# A helical minibinder for the arginine-rich face of a DUF6265 family protein

The most distinctive residue at this site was a lone aspartate, the only acid on a face otherwise crowded with arginines. The target was a DUF6265 family protein from an unclassified *Brevundimonas*, and the binder was a 64-residue helical miniprotein. Poses and outcomes alike were computed by a structure prediction model, not measured in an assay.

Target: MATLSLLAATPSAEAPDLSWMAGYWLDCTGGREASETWSDPRQGLMAGHTVTTRNGRSRFEFAHIRPQTDGVVAYVAQPSGAPPTVFRLLRHDAQAIVFSNPENDFPHRIIYQRRGDQLVARIEGADDDENRSMEWTFNKAELNSRCPR

Starting binder: MEKKKLTEEERKALWKLIRRLKKAGVDPSAIVSIGAAAYGISFADAAEEFQDVLDEEEEEEEEQ

A model of the two together, with the target as the first chain:
């Protein structure tokens, strides 16, 4: 008796090419200025950070994407002053990738998708809670450019 | 459910709710969901308010 597993993918034979995420990405939506920056992949490593300003306050987050010791690629969130949270590769396409950590409170999934000159970032909660999600659409921009006034 | 903007009175009340739930040890995502439901705003909007509360608490700690 075989049970189909939704999460049984083995990524070692099909490492993702994430060069499509590299660059400087800017979101100017709703009185918020957010940038997300990703280095190009080197031996599978990409280093990233976000900077967000809203209502006179700013915050940042570091993250990196790399193969883990077992060969599975993961997104490693590195909030300032806190232990890292690891989201392991769940599935990917040519210009889309899903990372998962169902043991985390929120999110359970981190999703990136490129649509032309846009990078769409989405985070989702548990599968049975459709209302717990957040999404941002960034536009490719020149390094360190700012939102228009 | 459509997004609505909070009045300043509603925002103050939401922040108070967030702080009480946080003090009570409620998981962050549950706090956001409760706040969203209580004030008829999206999960994303309530999450932004929760983050603003955290940022303010961080500033208060730095002043000490």
């Amino acid at each position: 008796m075989a049970t189909l597993s939704l999460l049984a993918a083995t990524p070692s034979a099909e490492a993702p090419d994430l060069s499509w995420m590299a660059g400087y990405w800017l979101d100017c939506t709703g009185g918020r200025e957010a940038s997300e920056t990703w280095s190009d992949p080197r031996q599978g490593l990409m280093a990233g950070h976000t900077v967000t300003t809203r209502n006179g306050r700013s915050r940042f987050e570091f993250a990196h994407i790399r193969p883990q010791t077992d060969g599975v690629v993961a997104y490693v969130a590195q909030p300032s002053g806190a232990p890292p949270t690891v989201f392991r590769l769940l599935r990917h396409d040519a210009q889309a990738i899903v990372f998962s950590n169902p043991e985390n409170d929120f999110p359970h999934r981190i999703i990136y998708q490129r649509r032309g000159d846009q990078l769409v970032a989405r985070i989702e909660g548990a599968d049975d809670d459709e209302n717990r999600s957040m999404e941002w659409t960034f536009n490719k921009a020149e390094l360190n450019s700012r939102c228009p006034r | 459910m459509e997004k609505k903007k909070l009045t300043e009175e509603e925002r103050k009340a939401l922040w108070k709710l967030i702080r009480r739930l946080k003090k009570a040890g409620v998981d962050p995502s549950a706090i956001v969901s409760i706040g969203a439901a209580a004030y008829g705003i999206s999960f994303a909007d309530a999450a932004e308010e929760f983050q603003d509360v955290l940022d303010e608490e961080e500033e208060e700690e730095e002043e000490q």

The lone acid was the target's Asp105. Around it lay the target's Arg32, Arg54, Arg57, Arg59 and Arg132, with Phe106, Met134 and Trp136 as the greasy patches. The binder met this face with the loop before helix 2, helix 2 itself and the long helix 3, whose acids paired with several of the arginines.

## Lys16→Ala with Ala47→Met

The first candidate carried two mutations, Lys16→Ala in helix 1 and Ala47→Met in helix 3. Applied together to the starting design, they were predicted to disfavor binding. Lys16 had no lasting contact with the target, while Ala47 lay against the target's Met134. The new pose was too uncertain to read, so the contacts explained nothing, and neither mutation could be singled out. The start remained the current lead.

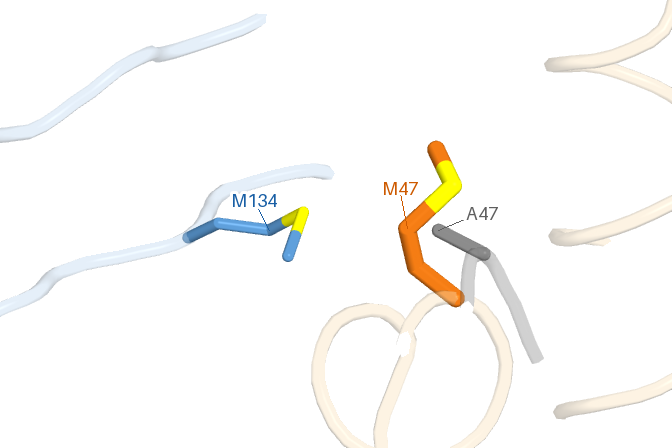
Ala47→Met beside the target's Met134, with the old side chain gray, the new one orange and the target residue blue. In every panel, a dashed line is a polar contact in that particular model; the description keeps to bonds found in a majority of the models.

## Asp55→Glu

This candidate lengthened one acid in helix 3, Asp55→Glu. The predicted binding verdict was worsened. Asp55 had formed a salt bridge with the target's Arg59. Glutamate keeps the charge but reaches further, so the shorter acid may have suited this spot better; with no dependable pose for the variant, that stayed a guess. The lead was unchanged.

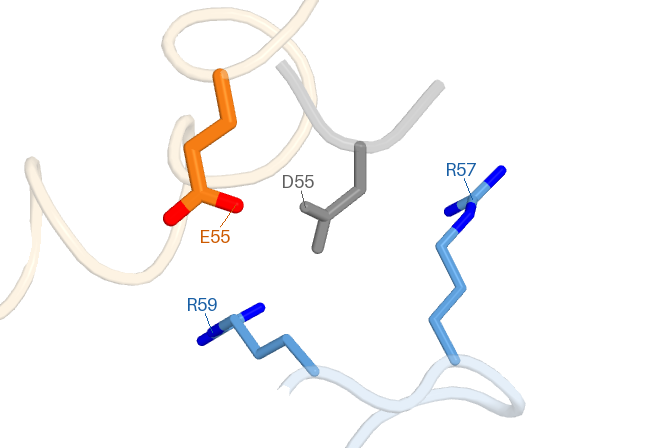
Asp55→Glu, laid onto the earlier design's pose, with the target's Arg57 and Arg59.

## Ala30→Asp with Asp55→Glu

Here Asp55→Glu returned alongside Ala30→Asp in helix 2. With both mutations, the binder's engagement with the target was predicted to be impaired. Ala30 had only grazed the target's Arg132, and Asp55 still held Arg59. An acid near Arg132 is sensible on charge grounds, but again no trustworthy pose emerged. Since Asp55→Glu had already fared worse alone, this result said little about Asp30. The lead stood.

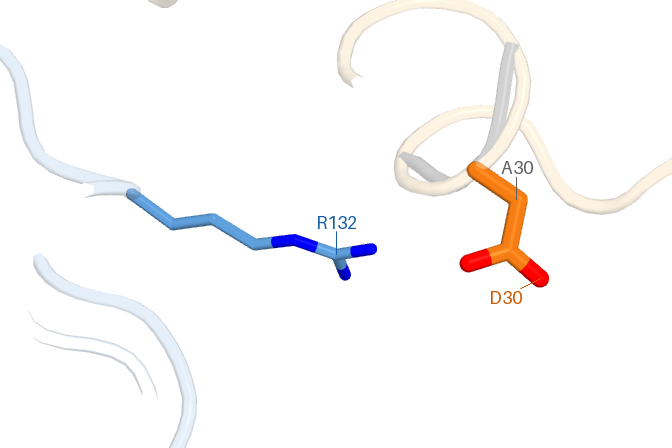
Ala30→Asp, laid onto the earlier design's pose, with the target's Arg132.

## Glu48→Tyr

A single mutation in helix 3, Glu48→Tyr, swapped an acid for an aromatic. The model estimated that it diminished binding. Glu48 had made only light contact with the target's Arg32, Arg54 and Met134. Giving up a negative charge among arginines may have cost something, though the variant's pose was too unsure to show it. The lead was kept.

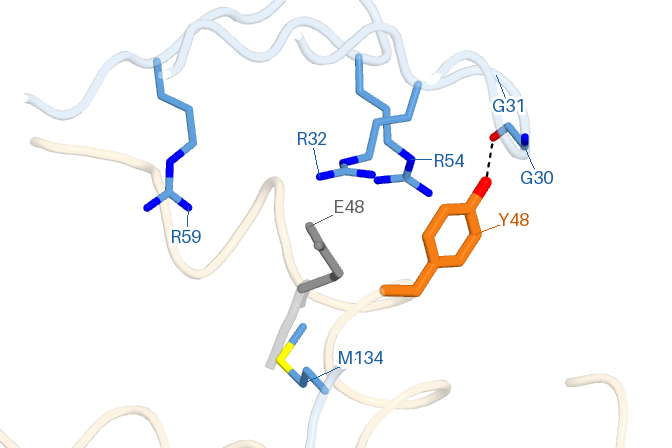
Glu48→Tyr with the target's Gly30, Gly31, Arg32, Arg54, Arg59 and Met134.

## Asp27→Lys

This candidate reversed a charge in the loop before helix 2, Asp27→Lys. Its predicted affinity came out ahead of the current lead's. Asp27 had sat close to the target's Asp105, acid facing acid. Lys27 packed against Asp105 and formed a salt bridge with it, so the likely reason was repulsion replaced by attraction. Lys27 was carried forward.

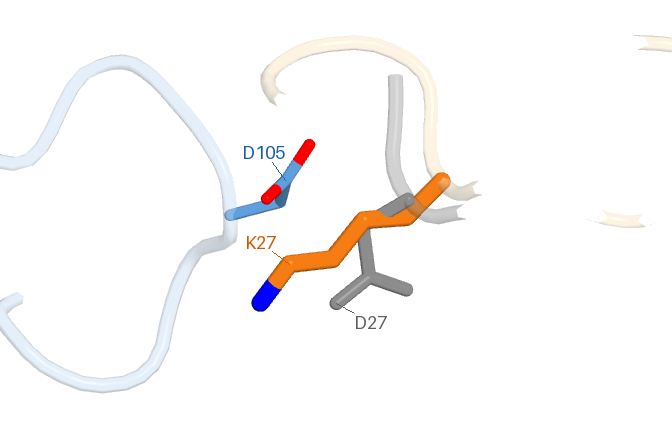
Asp27→Lys with the target's Asp105.

## Ala30→Asp with Gln51→Leu

Two mutations went onto the new lead: Ala30→Asp in helix 2 and Gln51→Leu in helix 3. The pair's affinity was estimated to be higher than the lead's. Asp30 now formed a salt bridge with the target's Arg132, where alanine had offered almost nothing. Leu51 packed on the target's Arg59, as Gln51 had. The new charge pair probably helped, but the two mutations were never separated. Both were carried forward.

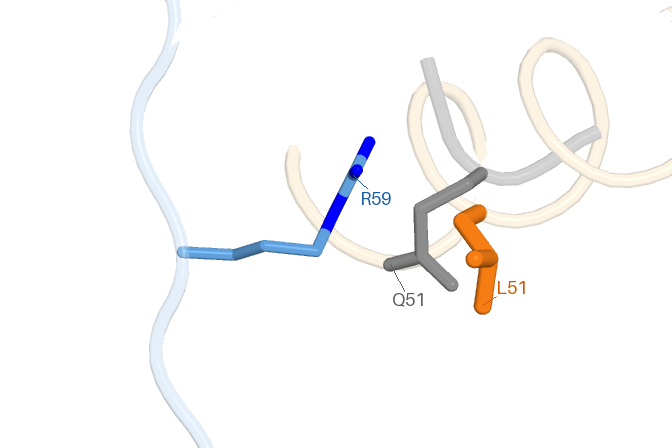
Gln51→Leu with the target's Arg59.

## Ala47→Met alone

Ala47→Met came back by itself, on the lead with Lys27, Asp30 and Leu51. This time it was predicted to favor binding. Ala47 had touched only the target's Met134; Met47 packed on both Met134 and Phe106. A longer, flexible, nonpolar side chain plausibly covered more of that greasy patch. Met47 joined the lead.

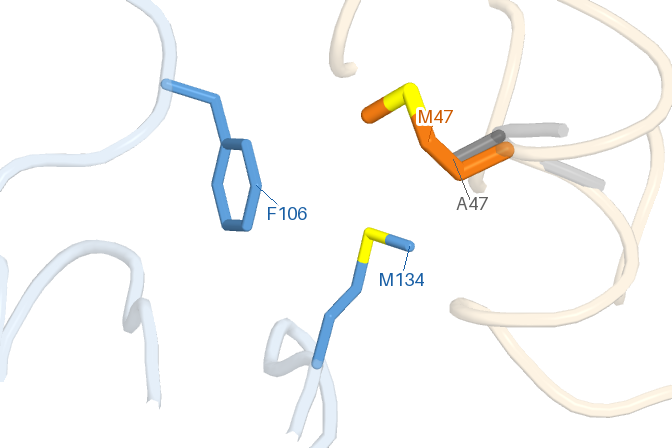
Ala47→Met with the target's Phe106 and Met134.

## Asp55→Glu on the improved lead

Asp55→Glu was also tried again, now on the improved background. The predicted verdict was steady, about level with the lead. Asp55 had packed on the target's Arg59 and bridged to it; Glu55 made only faint contact with Arg57, Ser58 and Arg59. Why losing that salt bridge cost so little was not clear from the contacts. With no gain, Asp55 was retained.

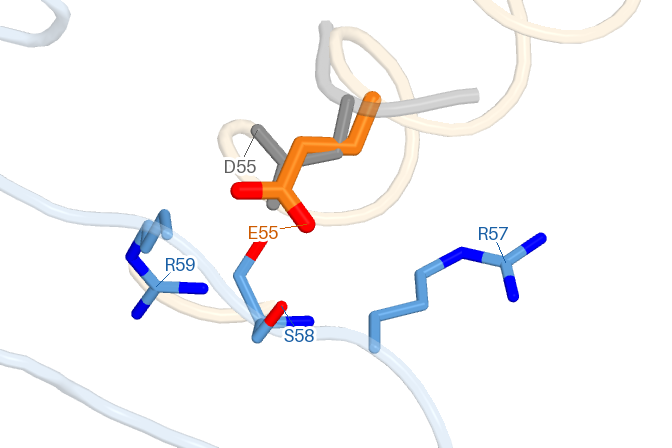
Asp55→Glu with the target's Arg57, Ser58 and Arg59.

## Phe43→Gln with Glu48→Asp

Two helix 3 mutations came together, Phe43→Gln and Glu48→Asp. Engagement with the target was predicted to be severely impaired. Phe43 had packed on the target's Phe106, Arg132 and Met134. Gln43 kept only Met134, adding a hydrogen bond from its side chain to the backbone of Asn131. Asp48 still bridged to the target's arginines, so the lost aromatic surface was the likelier cause, though the pair was not split. Neither mutation was kept.

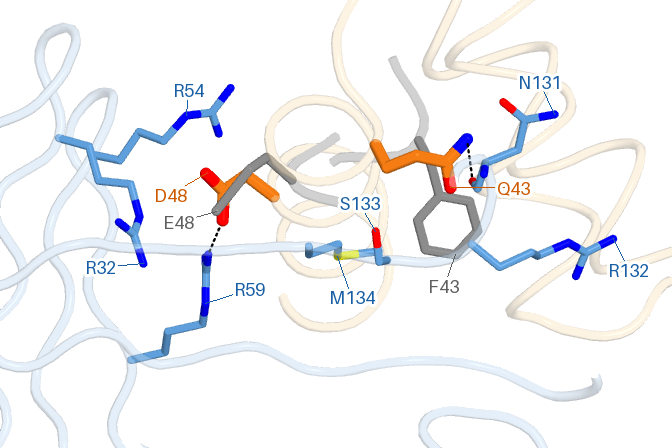
Phe43→Gln and Glu48→Asp with the target's Arg32, Arg54, Arg59, Asn131, Arg132, Ser133 and Met134.

## Ser29→Tyr with Asp30→Gln

This candidate changed two neighbors in helix 2, Ser29→Tyr and Asp30→Gln. The model estimated that they diminished binding by a wide margin. Ser29 had hydrogen-bonded to the target's Asp105 and Arg132. Tyr29 kept a backbone hydrogen bond to Asp105 and packed broadly around it, but Gln30 lost the salt bridge with Arg132. The binder's Lys27 and Ser33 also lost their polar contacts with Asp105 and Arg132. Lost charge pairing probably outweighed the added bulk, with blame undivided between the two. The lead was unchanged.

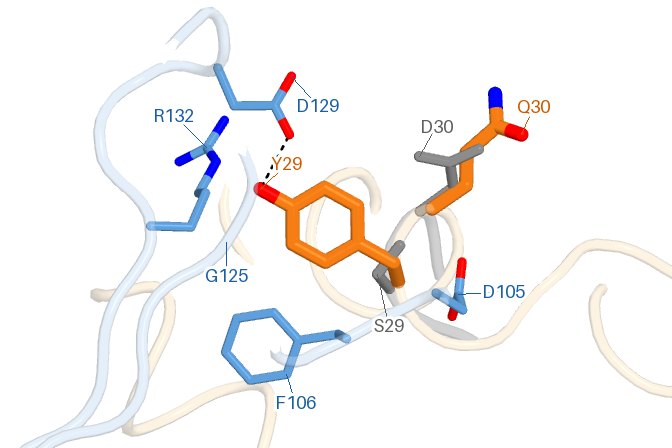
Ser29→Tyr and Asp30→Gln with the target's Asp105, Phe106, Gly125, Asp129 and Arg132.

## Asp52→Gln with Asp55→Tyr

Two acids in helix 3 were replaced at once, Asp52→Gln and Asp55→Tyr. The predicted affinity came out behind the current lead's. Asp52 had bridged to the target's Arg54 and Arg59, and Asp55 to Arg59. Gln52 packed on Arg57 and hydrogen-bonded to the backbone of Ser58, while Tyr55 packed on Arg59 and Phe60. New contacts formed, yet the loss of two negative charges facing arginines likely mattered more. Both acids stayed in the lead.

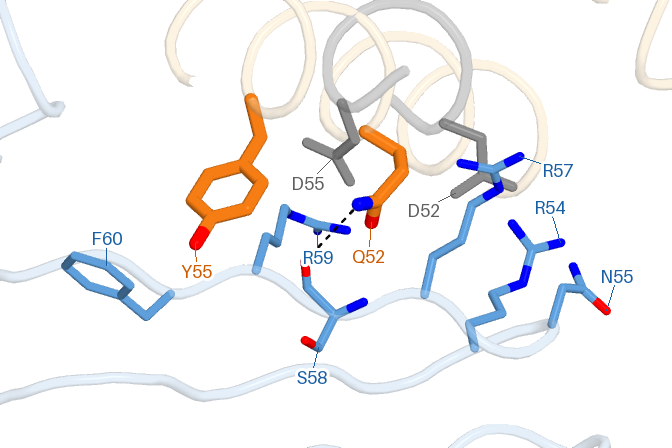
Asp52→Gln and Asp55→Tyr with the target's Arg54, Asn55, Arg57, Ser58, Arg59 and Phe60.

## Glu49→Ile

A lone helix 3 mutation, Glu49→Ile, traded an acid for a greasy side chain. Its affinity was estimated to be lower than the lead's. Glu49 had formed a salt bridge with the target's Arg54, and Ile49 held no lasting contact at all. An uncharged side chain cannot replace that pairing, which is the probable reason. Glu49 was kept.

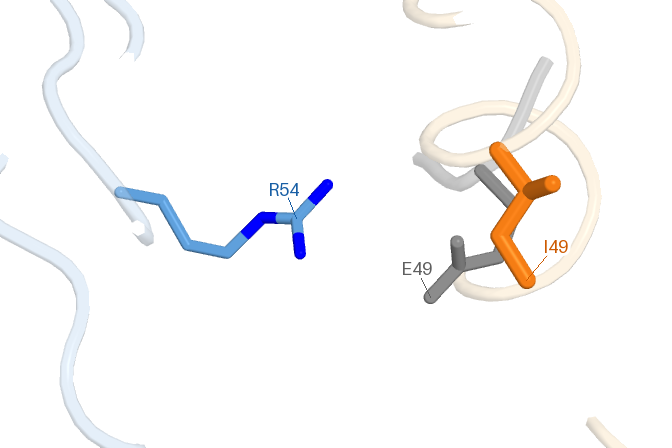
Glu49→Ile with the target's Arg54.

## Glu8→Pro with Glu48→Tyr

Glu48→Tyr reappeared, paired with Glu8→Pro in helix 1. Applied to the current lead, the two were predicted to favor binding. Position 8 had no lasting target contact before or after. Glu48 had bridged to the target's Arg32 and Arg59 and packed on Arg54; Tyr48 packed on Arg32, Arg54 and Met134 and hydrogen-bonded to Trp136. An aromatic ring that also carries a polar group may suit this mixed surface, but any share due to Pro8 was unresolved. Both mutations were carried forward.

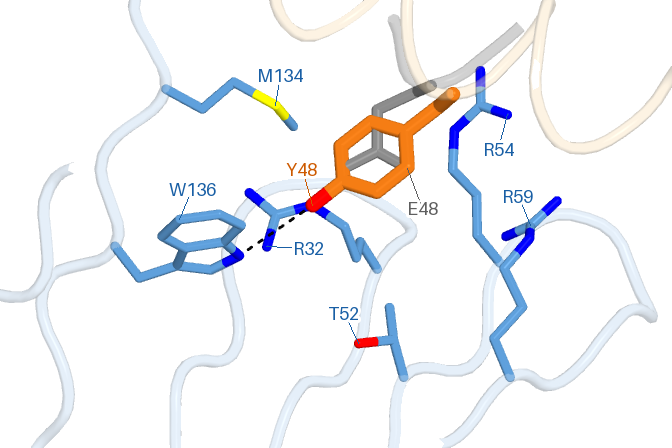
Glu48→Tyr with the target's Arg32, Thr52, Arg54, Arg59, Met134 and Trp136.

## Ser29→Lys with Phe43→Met

This candidate joined Ser29→Lys in helix 2 to Phe43→Met in helix 3. The predicted verdict was much worsened. Lys29 bridged to the target's Asp105 but also brought its positive charge close to Arg132. Met43 packed on Met134 and gave up the contacts Phe43 had made with Phe106 and Arg132. Repulsion and lost aromatic packing were both plausible causes, and the pair could not tell them apart. Ser29 and Phe43 stayed.

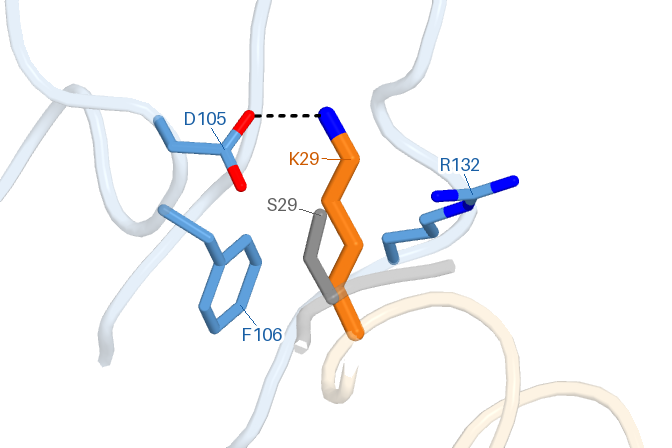
Ser29→Lys with the target's Asp105, Phe106 and Arg132.

## Ala44→Leu with Glu59→Gln

Two more helix 3 mutations followed, Ala44→Leu and Glu59→Gln. Engagement was predicted to be impaired. Ala44 had packed on the target's Met134; Leu44 reached Arg32, Met134 and Trp136. Gln59, however, lost the salt bridge Glu59 had made with Arg57, and the binder's Tyr48 came away from Met134. The missing charge was one likely cause, though crowding from leucine could not be excluded. The lead was unchanged.

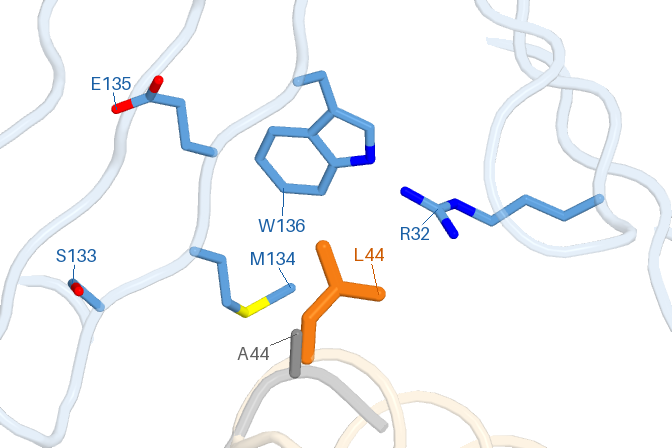
Ala44→Leu with the target's Arg32, Ser133, Met134, Glu135 and Trp136.

## Phe43→Tyr with Leu51→Phe

This candidate altered two packing residues in helix 3, Phe43→Tyr and Leu51→Phe. The model estimated that they diminished binding. Tyr43 packed on the target's Phe106 and Arg132 just as Phe43 had, and Phe51 stayed on Arg59, with an added hydrogen bond from its backbone. These contacts did not explain the loss. Phe43 and Leu51 were retained.

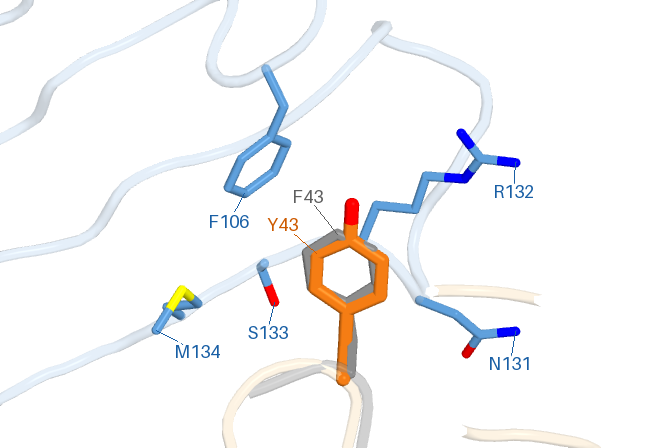
Phe43→Tyr with the target's Phe106, Asn131, Arg132, Ser133 and Met134.

## The best design

The overall best was the lead carrying Glu8→Pro, Asp27→Lys, Ala30→Asp, Ala47→Met, Glu48→Tyr and Gln51→Leu. It was predicted to bind far better than the start, with a confident computed interface.

Final binder: MEKKKLTPEERKALWKLIRRLKKAGVKPSDIVSIGAAAYGISFADAMYEFLDVLDEEEEEEEEQ

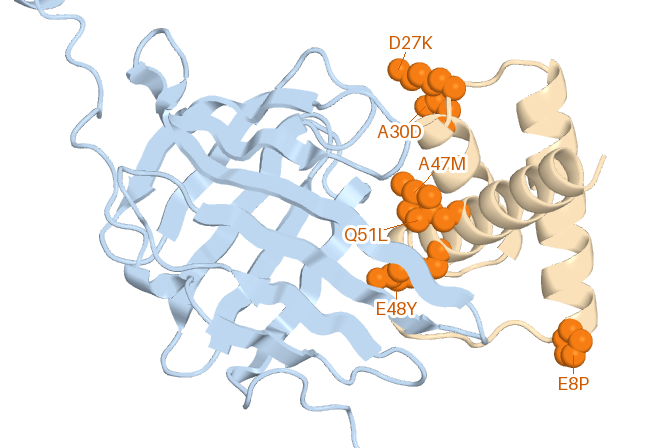
The whole final complex, target pale blue and binder pale orange, with the side chains that differ from the start as orange spheres.

## What this target wants from a binder

The predictions favored matching charge to charge. Near the target's Asp105, position 27 favored a lysine, the clearest single charge swap. Facing the arginines, helix 3 favored acids: Glu49 had the firmest support because its loss was tested alone, while Asp52 and Glu59 were only replaced in pairs. Asp55 was less strict, since glutamate there was worse on the start but neutral later. Asp30 looked useful against Arg132, though it was never isolated.

Between the charges, the predictions favored well-shaped nonpolar contact. Position 43 favored phenylalanine over glutamine, methionine and tyrosine, each tried alongside another mutation. Met47 helped when added alone to an improved lead. Tyr48 depended on its setting, failing on the start and succeeding later beside Pro8. Leu51 arrived with Asp30, so its own worth was uncertain.

At position 29, small, polar serine was favored; tyrosine and lysine both accompanied large predicted losses, again in pairs. What to avoid was an acid beside Asp105, a positive charge beside Arg132, and trading arginine-facing acids for neutral side chains without strong new contacts in return.